The target is a START-like domain-containing protein from a Bacteroidota bacterium: MVERVKLDLEFVIKSSPTILFQYLSTPSGLVEWFCDDVNIKGSKSYIFFWDGEENPAELVKKVNGKLVKFKLLNNPAEEYFQFEVTKDELTGDIGLLITDFVDADEVEDMNMIWESQVSDLRHALGLA

The starting design is a 67-residue minibinder: QATLSDILRRRRAVKRLVEEAMETFTDDDDIYERVRAQALAEGIDATEDQLRALFRRFVSRERRFQQ

Predicted starting complex, target first:
Amino acid sequence: MVERVKLDLEFVIKSSPTILFQYLSTPSGLVEWFCDDVNIKGSKSYIFFWDGEENPAELVKKVNGKLVKFKLLNNPAEEYFQFEVTKDELTGDIGLLITDFVDADEVEDMNMIWESQVSDLRHALGLA
Amino acid sequence: QATLSDILRRRRAVKRLVEEAMETFTDDDDIYERVRAQALAEGIDATEDQLRALFRRFVSRERRFQQ
């Protein structure tokens, strides 16, 4: 059995926090970097589409301009993924804090995988 | 059964194969044949339908970025 661990990754994103949050929290933004499509049914029921497959999810928490937290319904009940807009108090840099749950032996791989996703996000934002 | 990690891992792997194949080929059929063969050789866990969906997305995306 492989232990599941919480993974927190932070990336500097040279964008306004408002624009960044739109790309983290809306179907039109999310499809530019995170998934293939998103359908919302009601206020909290989401369907993410990856690779021709439906992945039902729940929006567990949303703080406008700050944070979205999602739970994939076919994953373990205590696990989630989360996107949070951050601001460095010293430099003013805007950042993205990503939370995921991964196998303990894949932490290094998942760092690289999330870096690839964030590279796509930067391209969508016109930053690279 | 697939976790977010499994999904993102597959997508990154296929994206790399598409980018590498496009260094050699410009025709979509040639690119797809190279990607499919290499995915099989590397044991990438993707169905034919998944592989075709990923191929279409990443070829289209790569062409936008290579202007």

The site on the target combines a hydrophobic patch (F34, W50, F81, M110, I113 and W114) with acidic residues, among them D36, D51, E53, E106 and D120. The binder meets it mainly with helices 1 and 3. All structures and outcomes here are computed predictions, with no experimental check. Each mutant is built on the best design so far, the incumbent, and judged against it.

### Mutant 1: along helix 1

L4Y/S5V/R9V/R11K changes four binder contacts. L4 lies against target F34, W50, F81 and W114, and S5 against target M110. R9 forms salt bridges with target E106 and D109 and touches I113, while R11 pairs with target D36 and D51 and rests on W50.

Binding to the target under these substitutions is predicted to be severely impaired. No reliable bound arrangement emerges, so there are no new contacts to examine. Tyrosine may crowd the hydrophobic patch, and valine cannot form salt bridges, but no single substitution can be blamed.

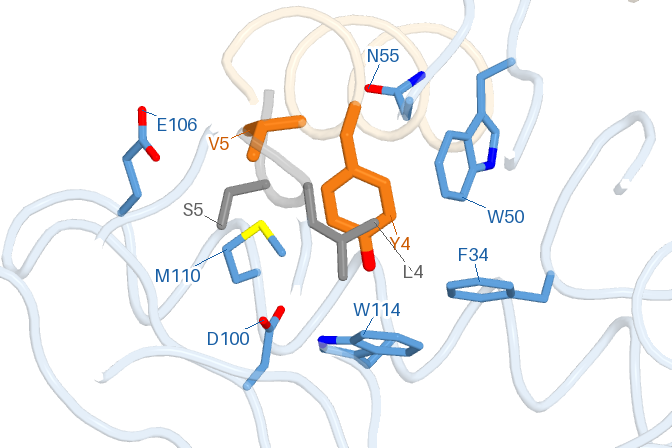
L4Y and S5V near target F34, W50, M110 and W114, with old side chains in gray, new ones in orange and target residues in blue. In every panel, a dashed line is a polar contact in that particular model; the text follows the consensus of the predictions, so the two can differ.

### Mutant 2: position 57

R57F replaces a helix 3 arginine that forms a salt bridge with target D36 and hydrogen bonds with the backbone of target V31 and C35.

Relative to the incumbent, R57F is predicted to make a poorer binder. The phenylalanine keeps only a packing contact with D36, and binder R61 loses its hydrogen bond to the backbone of target E32. The likely cost is that a nonpolar ring offers neither charge nor hydrogen bond donors to an acidic, polar surface.

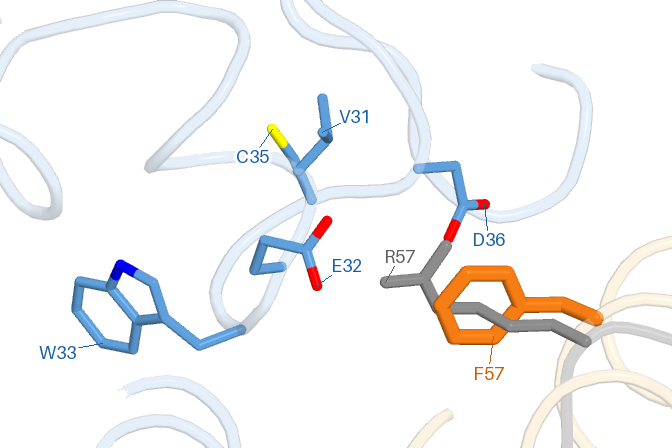
R57F beside target V31, C35 and D36.

### Mutant 3: positions 11, 12, 15 and 50

R11H/R12I/K15Y/Q50S alters the binder arginine that bridges target D36 and D51, along with R12, which lies on target M112, I113 and S116. It also replaces K15, the partner of target D120, and Q50, which touches target D51 and hydrogen bonds to E53.

Introducing these substitutions greatly decreases predicted affinity. Binder H11 keeps target W50 and a hydrogen bond to D51, but neither salt bridge. On the binder, I12 only grazes the target, Y15 finds no lasting partner, and S50 retains just the contact with target D51. Removing three positive charges from an acidic site is a plausible collective cause.

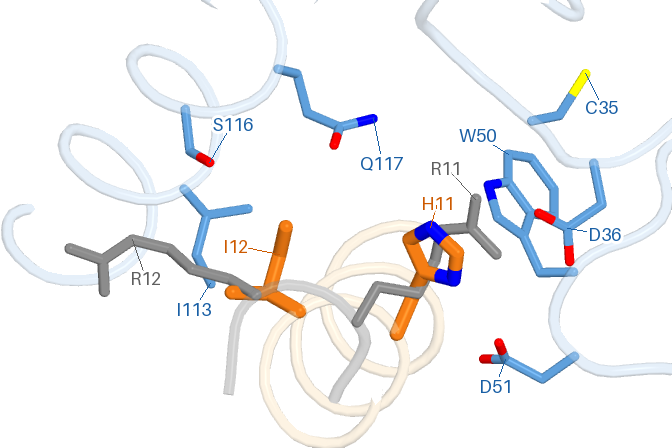
R11H and R12I with target D36, W50, D51, I113 and S116.

### Mutant 4: around target W50 and D51

In I7V/R11Y/Q50H/A53N, the replaced binder residues surround one target segment. I7 and R11 rest on target W50, while R11, Q50 and A53 all touch target D51.

Binding under this combination is expected to be greatly impaired. Binder V7 still reaches W50, and Y11 spreads over target C35, D36, W50 and Q117, with a backbone hydrogen bond to D51. Binder H50 shifts to target G52, and N53 makes no persistent contact. The broader packing at position 11 may be a poor exchange for two salt bridges, though the other substitutions could share responsibility.

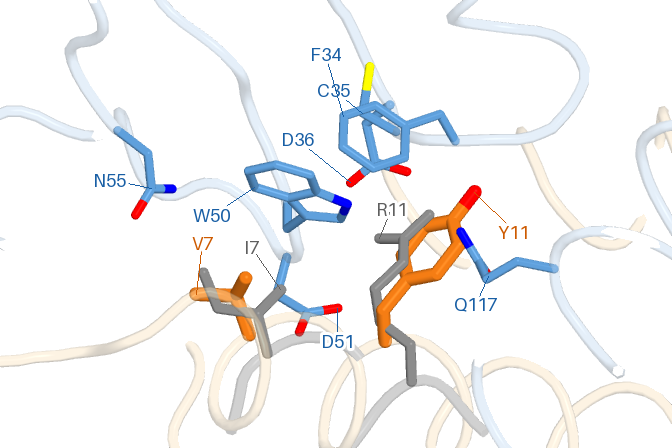
R11Y and I7V near target C35, D36, W50, D51 and Q117.

### Mutant 5: position 50

Q50K puts a positive charge on helix 3, where the glutamine touches target D51 and hydrogen bonds to target E53.

Relative to the incumbent, Q50K yields a poorer binder in the prediction. The lysine forms a salt bridge with E53 but leaves D51, and the bond from binder R61 to target E32 disappears. The contacts do not clearly explain the decline. An exposed ion pair, competing with water, may be worth less than the glutamine's fit against both residues.

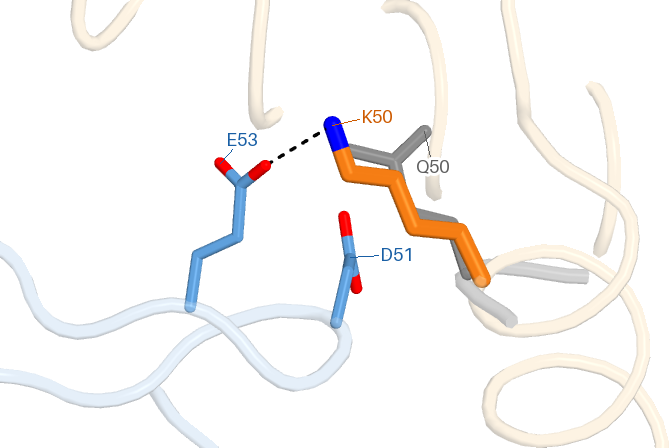
Q50K next to target D51 and E53.

### Mutant 6: positions 4, 9, 10 and 57

L4V/R9M/R10K/R57E shortens the binder leucine in the hydrophobic patch and replaces three arginines. R9 pairs with target E106 and D109, R10 with target D51, and R57 with target D36.

Introducing this set decreases computed affinity. Binder V4 loses target W50 and gains L72, M9 lies on target E106, M110 and I113, and K10 has no stable contact. Binder E57 sits close to the like charges of target D36 and D51. The salt bridges from binder R11 to target D36 and from binder K15 to target D120 also go. Weaker charge complementarity probably contributes, although the four effects cannot be separated.

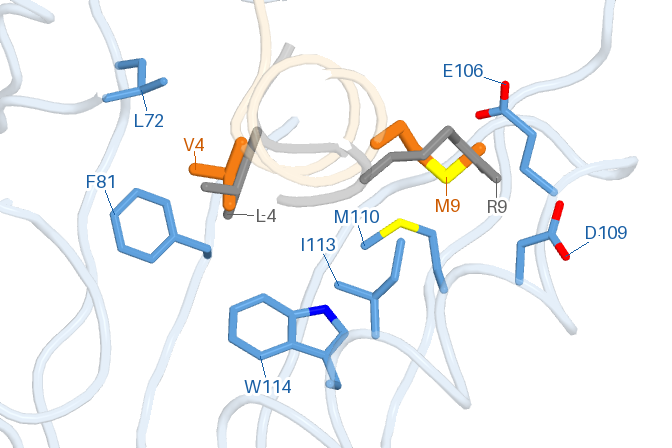
L4V and R9M with target L72, F81, E106, M110, I113 and W114.

### Mutant 7: position 65

F65I exchanges an aromatic residue near the binder's C terminus for a branched aliphatic one. The phenylalanine lies against target H123.

Binding under F65I is predicted to be preserved. The isoleucine makes no consistent contact with the target, which suggests that the peripheral contact with H123 contributes little.

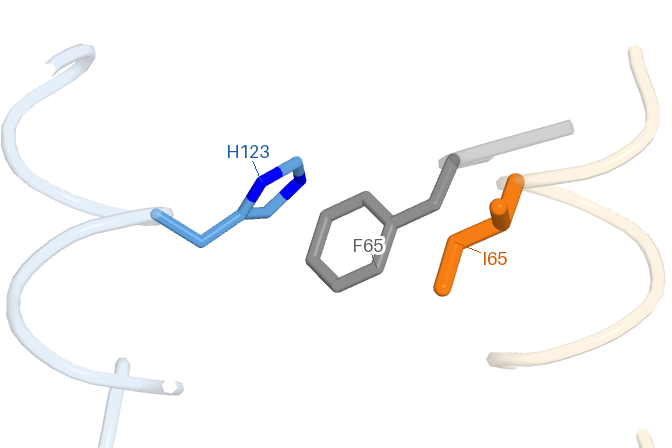
F65I near target H123.

### Mutant 8: position 61

R61K changes the helix 3 residue that donates a hydrogen bond to the backbone of target E32.

Relative to the incumbent, R61K gives an essentially equivalent binder in the model. Lysine makes the same bond and carries the same charge, so nothing here appears to require arginine's guanidinium group.

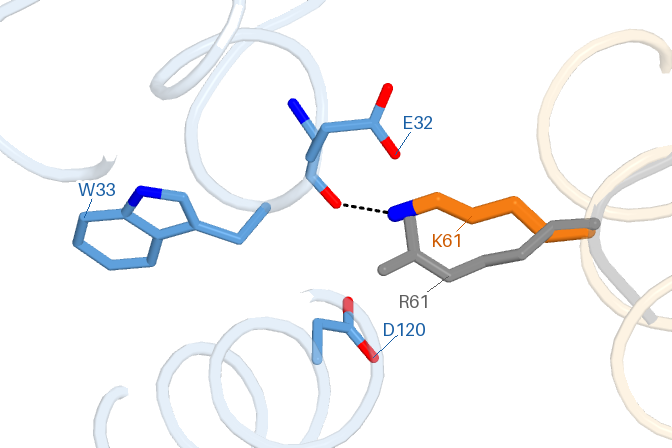
R61K with target E32, W33 and D120.

### Mutant 9: across both contact helices

S5L/R11M/L54F/F65I places hydrophobic residues at four binder positions. S5 touches target M110, R11 bridges target D36 and D51, L54 lies on target D51, and F65 on target H123.

Introducing these substitutions sharply decreases predicted affinity. Binder L5 reaches target E106, M110 and I113, and F54 stays on D51, but M11 keeps only target W50 and I65 has no lasting contact. Binder L4 also shifts from target F34 toward L72 and M110. Since F65I is tolerated alone, suspicion falls on the other three, particularly the loss of charge at position 11.

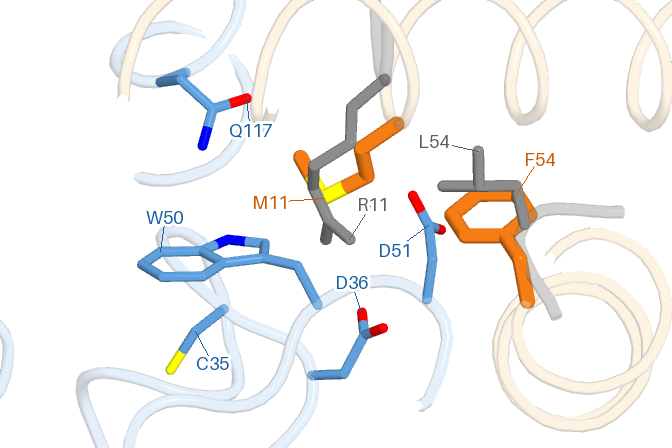
R11M and L54F near target D36, W50 and D51.

### Mutant 10: position 11

R11E reverses the charge of the binder residue that lies on target W50 and pairs with target D36 and D51.

Binding under R11E is modelled as impaired. The glutamate still touches W50 and D51, but now faces both aspartates with a like charge. New hydrogen bonds from binder R12 to target S116 and Q117 do not make up the difference. This isolated change supports a preference for positive charge at position 11. The combinations that replace R11 fare worse still, so their other substitutions may well matter too.

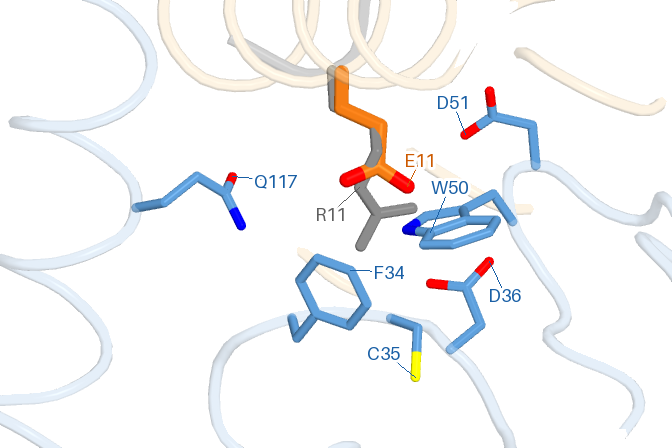
R11E with target D36, W50 and D51.

### Mutant 11: position 7

I7E introduces a carboxylate into helix 1 where the isoleucine rests on target W50.

Relative to the incumbent, I7E is predicted to make a far poorer binder. The model finds no dependable binding pose. A likely reason is that glutamate removes nonpolar cover from the tryptophan while bringing negative charge toward target D51 and E53.

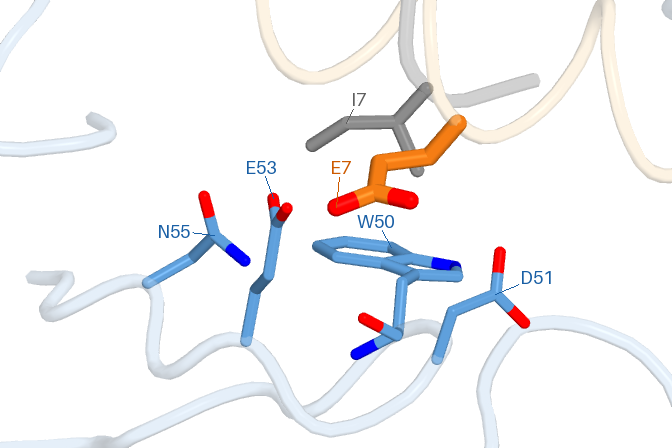
I7E near target W50, D51, E53 and N55.

### Mutant 12: position 65

F65S replaces the binder ring that touches target H123 with a small polar side chain.

Introducing F65S leaves expected affinity about unchanged. The serine has no steady partner, and binder R61 loses its bond to target E32. Both contacts therefore seem dispensable, and the loss of that bond is unlikely to explain the earlier declines.

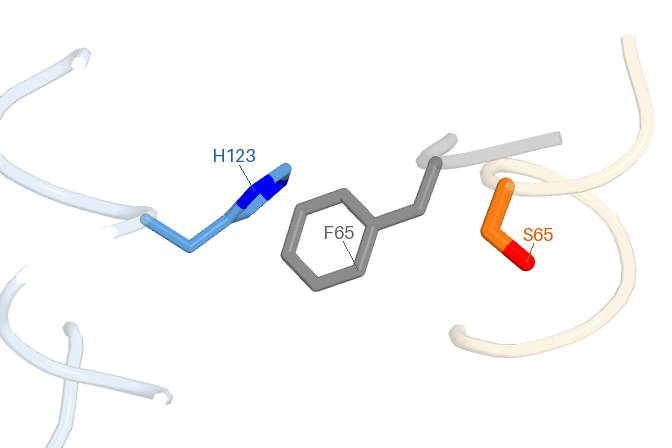
F65S near target H123.

### Mutant 13: position 15

K15E reverses the charge of the helix 1 lysine that pairs with target D120.

Binding under K15E is computed to be broadly preserved. The glutamate makes no sustained contact, but binder R12 takes over the salt bridge with D120 and hydrogen bonds to target S116 and Q117, which may compensate. Binder R57 loses its bonds to the target backbone while keeping its salt bridge with D36, hinting that the charge pair is its more valuable interaction.

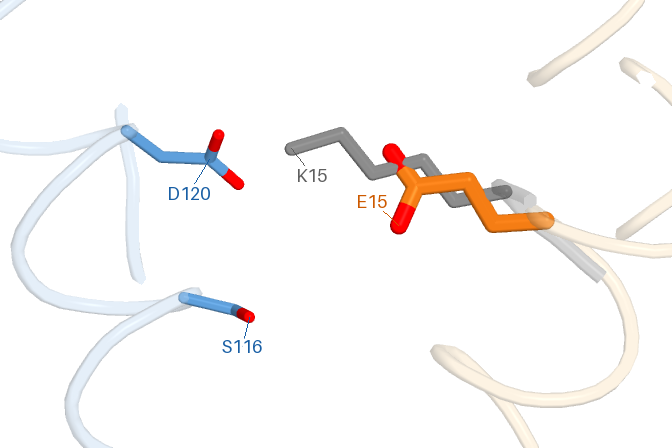
K15E with target S116 and D120.

### Mutant 14: position 12

R12Y replaces a binder arginine that, in the incumbent, lies across target M112, I113 and S116 without forming a salt bridge.

Relative to the incumbent, R12Y makes a better predicted binder, and this mutant becomes the new incumbent. The tyrosine rests on I113 and S116, giving up M112. Binder K15 gains hydrogen bonds to target S116, and binder R10 packs against target D51, although binder A53 loses its contact there. A flat, fairly rigid ring may suit this uncharged stretch of helix better than a flexible cation does.

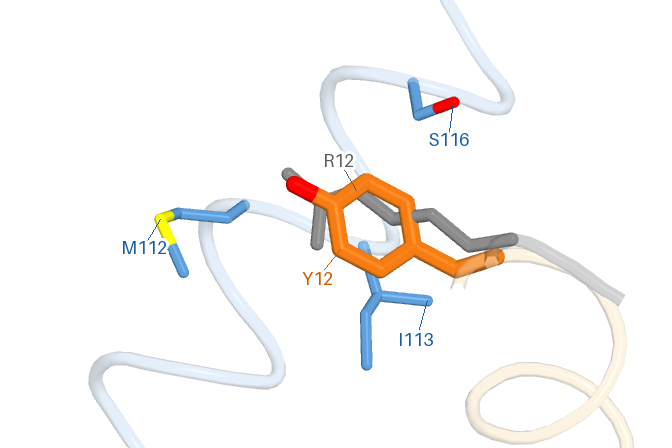
R12Y against target M112, I113 and S116.

### Mutant 15: position 65

F65V, made with Y12 in place, shrinks the binder side chain that lies against target H123.

Introducing F65V leaves modelled affinity much the same. The valine still touches H123. With isoleucine and serine also tolerated, this position appears to be under little constraint.

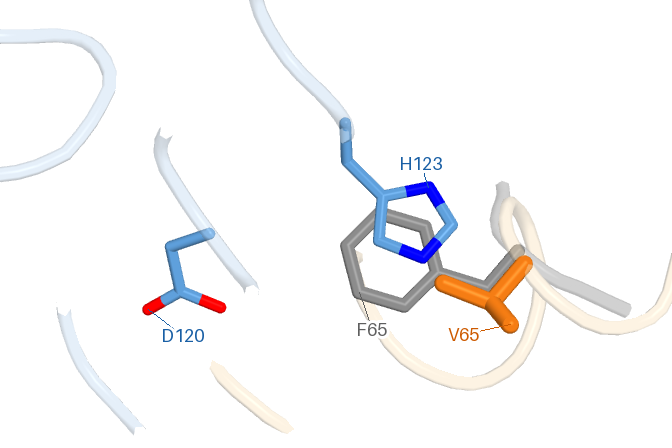
F65V with target D120 and H123.

### Mutant 16: position 5

S5Q lengthens the polar residue near the start of helix 1, where the serine touches target M110.

Binding under S5Q is predicted to be preserved, and the incumbent stays. The glutamine hydrogen bonds to target R4, E106 and the backbone of D103, and lies against target V102 and M110. Meanwhile, binder L4 trades target W114 for L72, and binder L8 loses target Q117. These shifts, or the cost of taking polar groups out of water, may offset the new bonds.

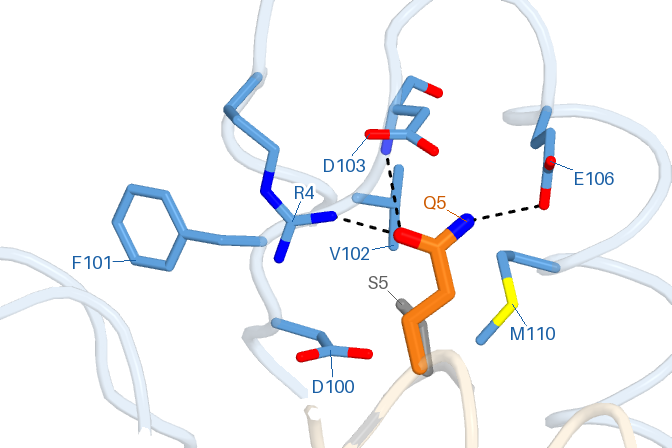
S5Q among target R4, V102, D103, E106 and M110.

### Mutant 17: both ends of the binder

Q1H/S5Q/R9K/F65Y changes four peripheral binder contacts. In the incumbent, Q1 touches target N74, S5 target M110, and F65 target H123. R9 pairs with target E106 and D109 and lies on I113.

Relative to the incumbent, this combination makes a better binder in the prediction, and all four substitutions are kept. Binder H1 stays on N74, and Q5 repeats its hydrogen bonds to target R4, D103 and E106. Binder K9 gives up D109 but keeps E106 and lies on target M110 and I113. Binder Y65 retains H123 and adds a hydrogen bond to target D120. S5Q alone brings no clear gain, so the benefit presumably comes from the other substitutions or from the combination.

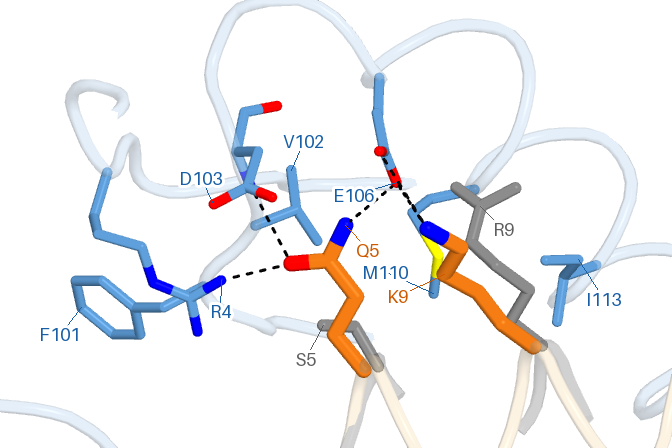
S5Q and R9K with target R4, D103, E106, M110 and I113.

### What the target favors

The best design overall carries Q1H/S5Q/R9K/R12Y/F65Y. It is predicted to bind far better than the starting design, with a confidently modelled interface.

Its sequence is: HATLQDILKRRYAVKRLVEEAMETFTDDDDIYERVRAQALAEGIDATEDQLRALFRRFVSRERRYQQ

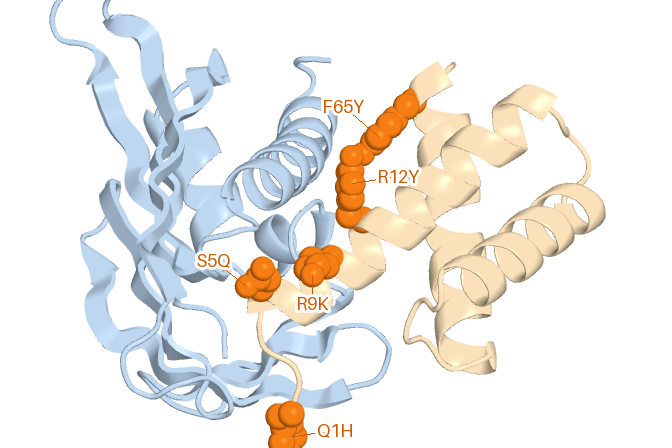
The whole final complex, with the target in pale blue, the binder in pale orange and the side chains that differ from the start as orange spheres.

The predictions favor a binder with a hydrophobic center and well-placed positive charges around it. Binder L4, I7 and L8 cover target F34, W50, L72, F81, M110 and W114. Of these, only position 7 is tested alone, and an acidic residue there is strongly disfavored. Arginine is preferred at binder position 11, facing target D36 and D51, and at position 57, facing D36. Binder R10 and K9 supply further charge pairs, though their individual worth is untested. At position 12, tyrosine is favored over arginine against target I113 and S116, and at position 50 glutamine is favored over lysine.

The edges allow more freedom: binder position 65 accepts varied side chains, 61 accepts lysine, and 15 tolerates charge reversal, at least while R12 is present. Binder H1, Q5, K9 and Y65 are supported as a set. The predictions argue against placing acids near target W50, D36 and D51, against trading the central salt bridges for hydrophobic packing, and against assuming that every added hydrogen bond or ion pair is a gain.